Engineer: The target is the catalytic subunit of molybdopterin synthase from Neorhodopirellula: MDERPIETLVEVRVTNGPIHSPYPFPPASIDNAGAVIMFRGIVRPNEKSIDVEDLNAAREKPIEGLKYQVYQPMTTRELTRLAAAQAQRHGILAVDVDHSEGFVAAGECSFVLQVAGEHRDEAIRFIDEFIVEMKRQVPIWKVPRWQISRT

The starting design is a 91-residue minibinder: NLIDRLFEEMNEVLEEMEELGEDTEEHYRRARELHDRLVEELFRGLRELPSIRDPEERARAEEALLERHRKIYRAKERVARVAEERARRAR

Structure prediction before any mutation:
């Protein structure tokens, strides 16, 4: 009887608009999990703005939401490649990634990352590193929809 | 080449902001303009990928565009660092 490595479950989606909570992992995929963590990225009601009339260039201004630009099917493929590589690097049992494309209003969810680890340390480390690497590696860009000024 | 010129100009702006300690309204305006143009060109390049019929040539073009994204994001991180430092000093 040969021994094969247990395969990590990797699920990736790009959703038009806001994201709802993911379904739980299938029990068989996480039967050795000691931790399951869900990270939700929520669109804040303010965004950093660079304004020539503002002495503090990093000041935030109110937004209606964010419009996410992606390129399919490349975005899904690159997210899947990154999730699989990072899951292997950290010894993750299961990962489910969902990222928005298009418009997501302030207060709504644009990103969900669900991670199952044997222990909490690798799941926490995965979440932190995956989010950093996703921004660096995968072409997903956001454009704010600024609130119209009331004078 | 347009892309090379845009990156060259971005690097010049960033060097002035970081190394010489000169971060004026004009520097932030220029960096934003160059950033927006580079992102615009990135997505234009991505949308043109299907016109490349040779799969190996298309794969190389895809990797070049992914590398361009990485360069744009690194430049954005540099601008953000300067802006945060200026805001901290102004407090």

Where do they meet?

Analyst: The binder's second and third helices cover the target's strand residue Trp141, the neighbouring Lys135 to Pro139, and a patch around Tyr71 and Met74. The second helix also reaches a target loop bearing Ile50 and Val52. All structures and binding effects here are computed predictions, not measurements.

Engineer: What happens with L46M in the second helix and Y73K in the third?

Analyst: Predicted binding is sharply reduced. The binder's Leu46 lies against target Tyr71 and Met74, with a backbone hydrogen bond to Tyr71, while its Tyr73 rests on target Lys135, Arg136 and Trp141. The variant has no reliable placement, so its contacts cannot implicate either edit.

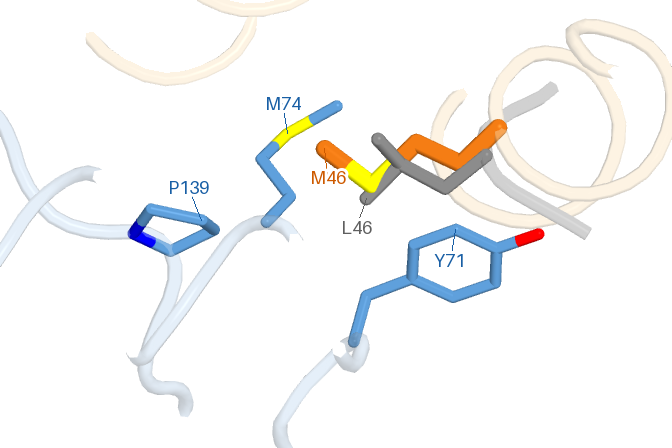
L46M beside target Tyr71, Met74 and Pro139, with the old side chain gray, the new one orange and target residues blue. Each close-up shows one of several predicted models, with close polar atoms joined by dashes; the description keeps to bonds found in a majority of the models.

Engineer: And Y28F in the second helix, with Y73K and A83Y in the third?

Analyst: That is a poorer predicted binder than the start. Phe28 keeps target Ile50 and trades Ala57 for Leu55, and Tyr83 reaches target Ile50 and Arg59, where alanine had no stable contact. Lys73 holds Trp141 but loses Lys135 and Arg136, which may outweigh the added packing.

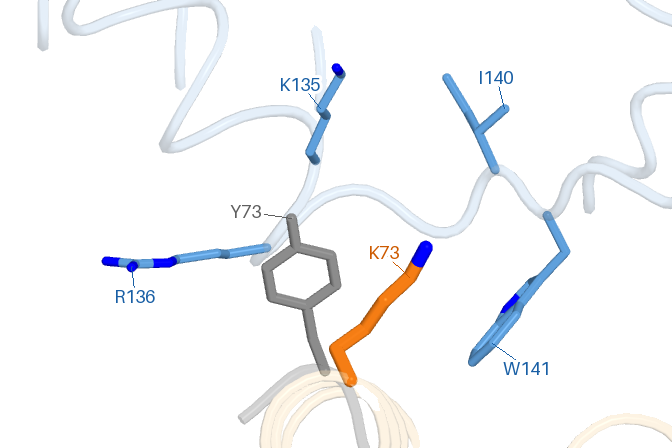
Y73K with target Lys135, Arg136, Ile140 and Trp141.

Engineer: What about V79A and A87G, both in the third helix?

Analyst: They are expected to hurt badly. Neither position touches the target consistently, before or after, yet binder Arg70 loses its hydrogen bond to target Gln137 and binder Tyr73 leaves Trp141. The effect may be indirect: glycine tends to destabilize helices, and alanine offers less packing than valine.

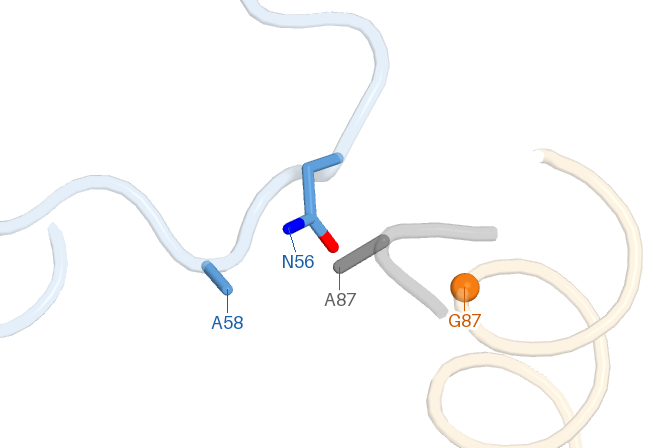
A87G near target Asn56 and Ala58.

Engineer: How does L42I in the second helix fare with H69F in the third?

Analyst: It scores far below the start and has no dependable binding position. Binder Leu42 only grazes target Pro139 and Trp141. His69, however, packs there and hydrogen-bonds to target Trp141 and the backbone of Lys135 and Val138. A phenylalanine side chain cannot make those bonds, a plausible cause, though L42I may contribute.

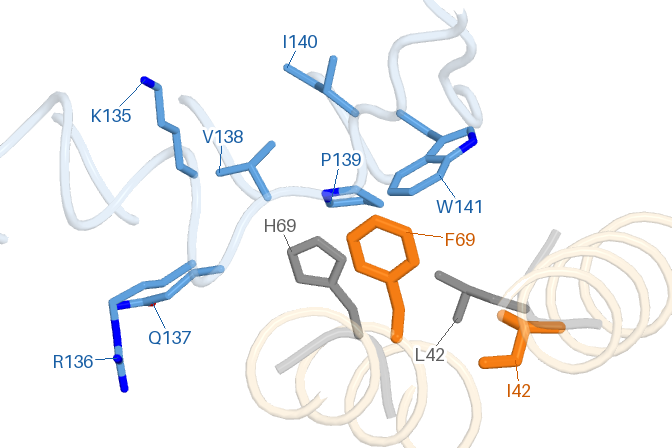
H69F and L42I with target Lys135 through Trp141.

Engineer: Suppose the third helix takes L66E and R86K.

Analyst: Predicted binding drops steeply, and the pose becomes uncertain. Binder Leu66 sits against target Met74, Glu78 and Pro139, whereas Arg86 merely brushes target Leu55. I suspect Glu66, which would put a charge in a largely nonpolar spot beside another glutamate.

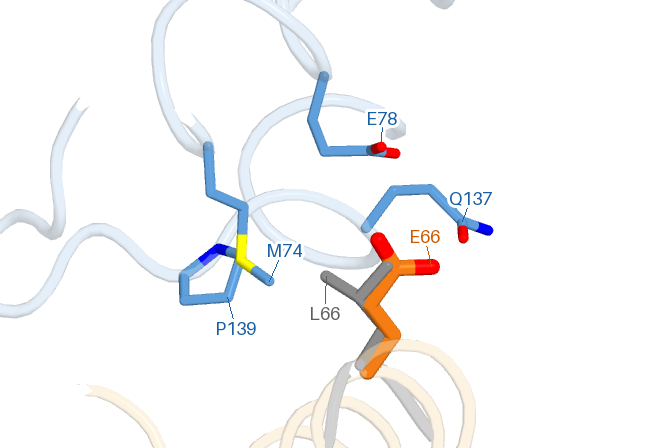
L66E overlaid on the earlier design's pose, with target Met74, Glu78, Gln137 and Pro139.

Engineer: And I72L with E77H, in that same helix?

Analyst: The pair is expected to hurt greatly, and no trustworthy pose emerges. Binder Ile72 leans on target Trp141, and Glu77 forms a salt bridge with target Arg136. Leucine branches differently and histidine lacks the negative charge, so either could matter.

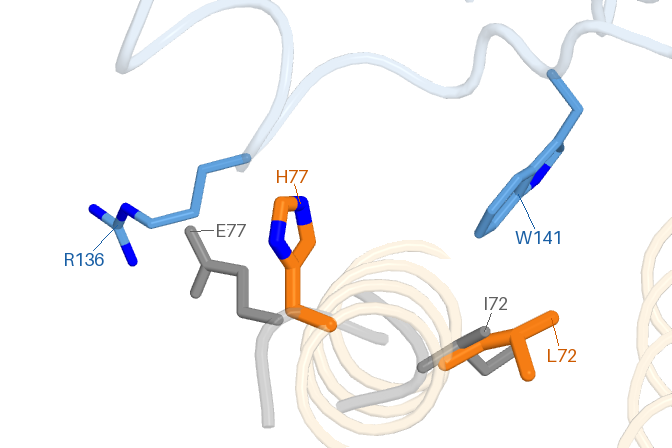
I72L and E77H with target Arg136 and Trp141.

Engineer: What do Y28F, A80D and A83Y do together?

Analyst: Predicted binding is improved, and this becomes the working design. Phe28 rests on target Leu55 instead of Ile50 and Ala57. Tyr83 gains target Arg59, whose flat charged group can suit an aromatic ring. Position 80, in the third helix, makes no lasting contact either way. The earlier variant with these aromatic edits had Y73K rather than A80D, so no single edit can take the credit.

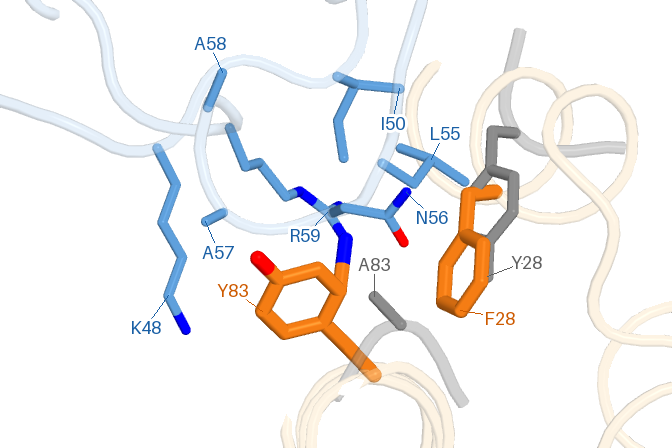
Y28F and A83Y near target Ile50, Leu55, Ala57 and Arg59.

Engineer: From there, what about E25W in the second helix, plus E62Y and D80Y in the third?

Analyst: This is a much poorer predicted binder, with no settled pose. Binder Glu25 now lies against target Glu53 and Leu55, Glu62 touches target Met74 and pairs with Arg77, and Asp80 has no regular partner. Losing that salt bridge may hurt, as may the added bulk.

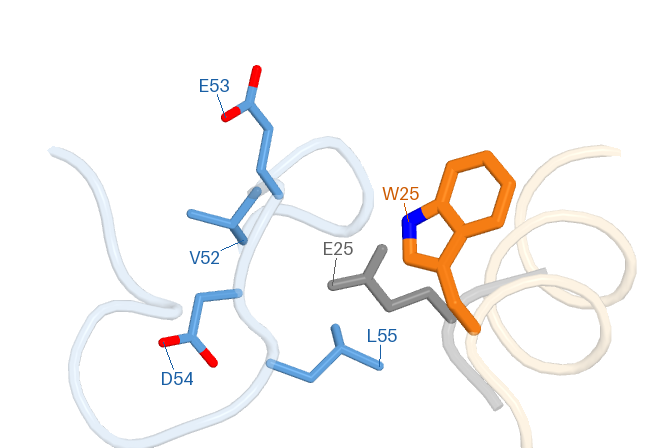
E25W overlaid on the earlier design's pose, with target Val52, Glu53, Asp54 and Leu55.

Engineer: How about E25A with Y73K?

Analyst: It scores below the working design. Ala25 keeps target Leu55 but not Glu53, and Lys73 again keeps only Trp141. Binder Arg29 gains a salt bridge with Glu53, but binder His35 leaves Trp141 and Phe43 leaves target Gln69 and Val70. The lost packing may outweigh the gains.

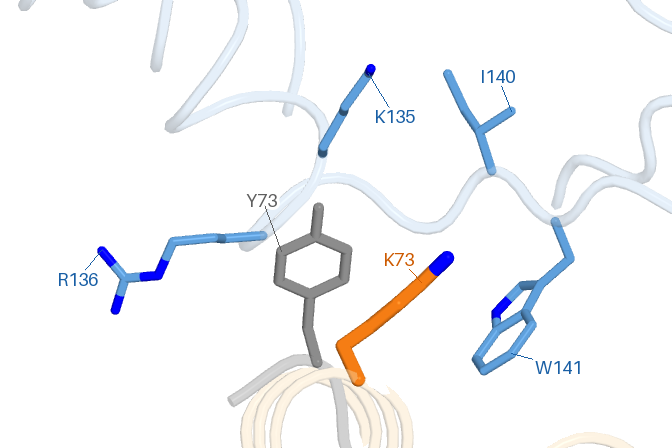
Y73K beside target Lys135, Arg136, Ile140 and Trp141.

Engineer: And E8R in the first helix, with Y83M?

Analyst: Predicted binding is essentially unchanged, so the working design stays. Position 8 makes no persistent target contact with either charge. Met83 lies on target Ile50 in place of tyrosine's contact with Arg59, which suggests that an aromatic ring is not essential there.

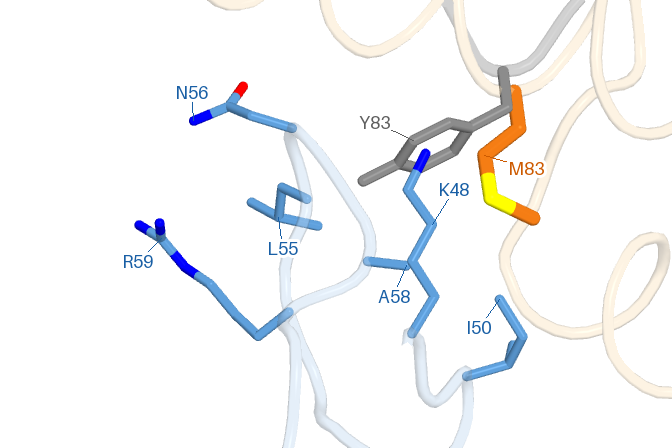
Y83M near target Lys48, Ile50, Leu55 and Arg59.

Engineer: What comes of L42M and E62A?

Analyst: Predicted binding is greatly reduced, and the binder's placement is unreliable. Leu42 only skims target Trp141, while Glu62 supplies Met74 packing and the Arg77 salt bridge. Both variants that remove Glu62 fare badly, pointing to that charge pair, although neither isolates it.

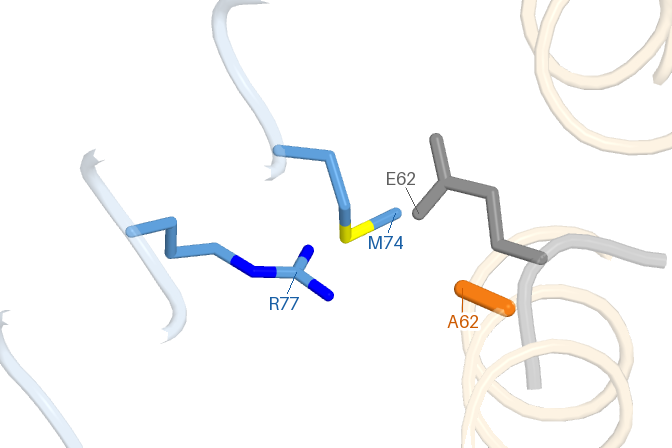
E62A with target Met74 and Arg77.

Engineer: What about L46M with H69N?

Analyst: These are expected to help, and both join the working design. Met46 retains leucine's contacts with target Tyr71 and Met74, and its longer chain also reaches Pro139. Asn69 packs less widely than histidine but keeps the Trp141 hydrogen bond, and bonds to the target backbone at Gln137 instead of Lys135 and Val138. Elsewhere, binder Phe43 gains target Tyr71 and Ala87 gains Arg59, while Arg70 loses its Gln137 bond and Lys76 leaves Trp141. A compact polar residue seems to suit position 69, but the edits' effects cannot be separated.

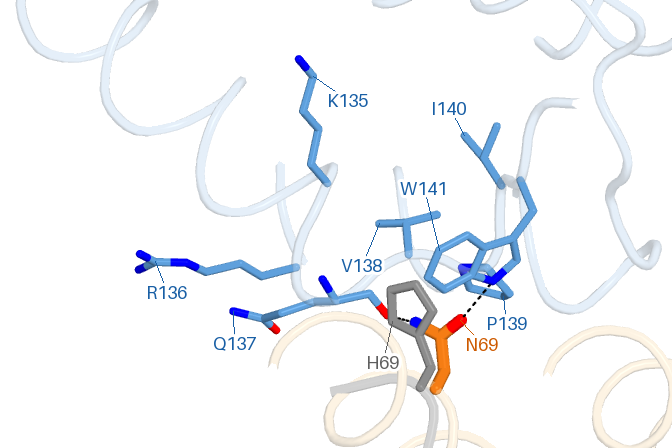
H69N with target Lys135 through Trp141.

Engineer: How do R70I and I72R fare in the third helix?

Analyst: They score far below the working design. Position 70 still touches target Gln137, and position 72 still touches Trp141. However, binder Asn69 loses its hydrogen bonds to both, along with its Pro139 packing, so the edits may be dislodging their neighbour.

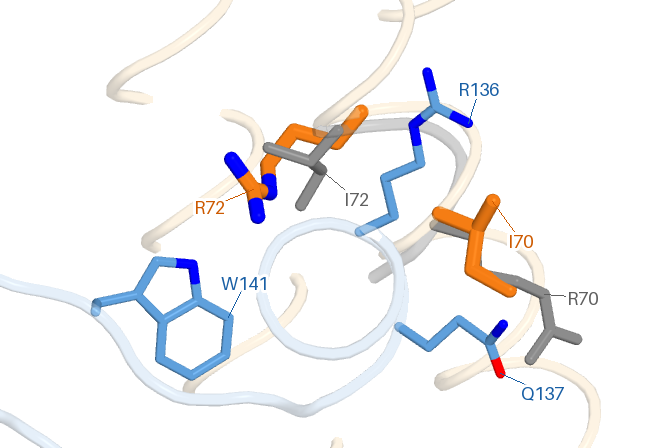
R70I and I72R with target Arg136, Gln137 and Trp141.

Engineer: And V39R in the second helix, with A87E?

Analyst: The result is a far poorer predicted binder. Arg39 keeps valine's contact with target Trp141 and adds a hydrogen bond to Gln69, while Glu87 touches target Arg59 as alanine does. These contacts do not explain the drop, though partly burying a charge beside Trp141 could be costly.

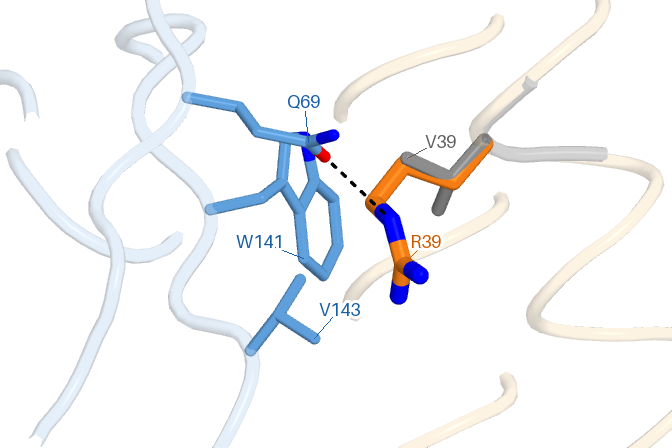
V39R with target Gln69, Trp141 and Val143.

Engineer: What is the effect of L66Y and Y83K?

Analyst: They are expected to hurt severely. Tyr66 keeps leucine's partners and adds a hydrogen bond to the backbone of target Met74. In the working design, Tyr83 now packs on target Ile50 and Arg59 and bonds to the Ser49 backbone, whereas Lys83 scarcely reaches Ile50. That loss may be responsible, or tyrosine may be too bulky at 66.

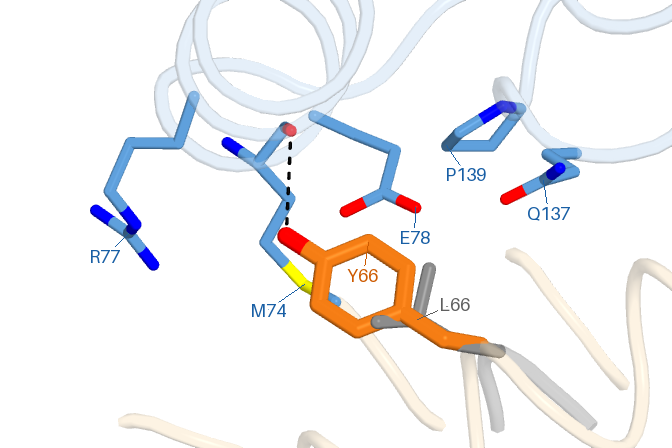
L66Y with target Met74, Arg77, Glu78, Gln137 and Pro139.

Engineer: And H35L in the second helix, with Y73K?

Analyst: Predicted binding is improved, and both edits are carried forward. Leu35 gives up histidine's contact with target Trp141. Lys73 keeps all of tyrosine's packing and hydrogen-bonds to the backbone of target Lys135, Val138 and Ile140, as suits an amino group among carbonyl oxygens. Binder Arg29 also gains a bond to the target's Val52 backbone and a salt bridge with Glu53, and Arg32 gains Val52. The earlier Y73K variants all had His69, so the smaller Asn69 may make room for lysine, but Leu35 could matter too.

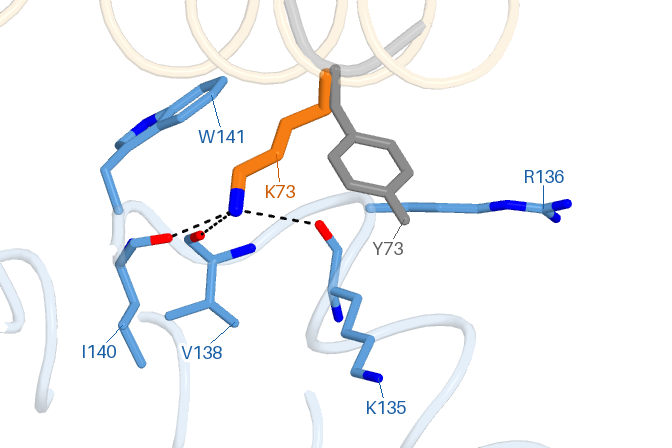
Y73K with target Lys135, Arg136, Val138, Ile140 and Trp141.

Engineer: Which design comes out best overall?

Analyst: That one, with Y28F, H35L, L46M, H69N, Y73K, A80D and A83Y. It is a far better predicted binder than the start, and its modelled interface is confident: NLIDRLFEEMNEVLEEMEELGEDTEEHFRRARELLDRLVEELFRGMRELPSIRDPEERARAEEALLERNRKIKRAKERVDRVYEERARRAR

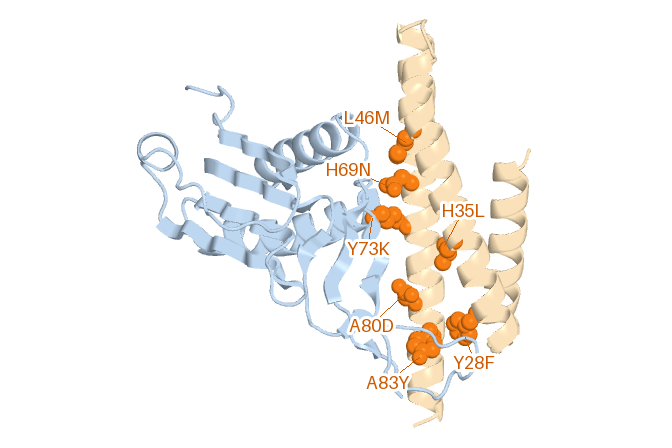
The whole final complex, with the target pale blue, the binder pale orange and side chains that differ from the start as orange spheres.

Engineer: So what does this target want from a binder?

Analyst: The predictions favor nonpolar side chains around target Trp141, from binder Val39, Leu42, Phe43 and Ile72, and against target Met74 and Pro139, from Met46 and Leu66. They favor hydrogen-bond donors facing the target backbone from Lys135 to Ile140: Asn69, with Lys73 in that company and alongside Leu35. Binder Glu62 and Glu77 supply negative charges for target Arg77 and Arg136. At the target's Ile50 to Arg59 loop, the favored design uses Phe28, Arg29, Arg32 and a large uncharged residue at 83, where methionine does about as well as tyrosine.

The predictions argue against removing those glutamates, placing phenylalanine at 69, charging positions 39, 66 or 72, putting lysine at 83, or introducing glycine into the third helix. Each warning rests on combined edits, and context matters: L46M and Y73K fare very badly together in the starting design, yet both belong to the best predicted binder.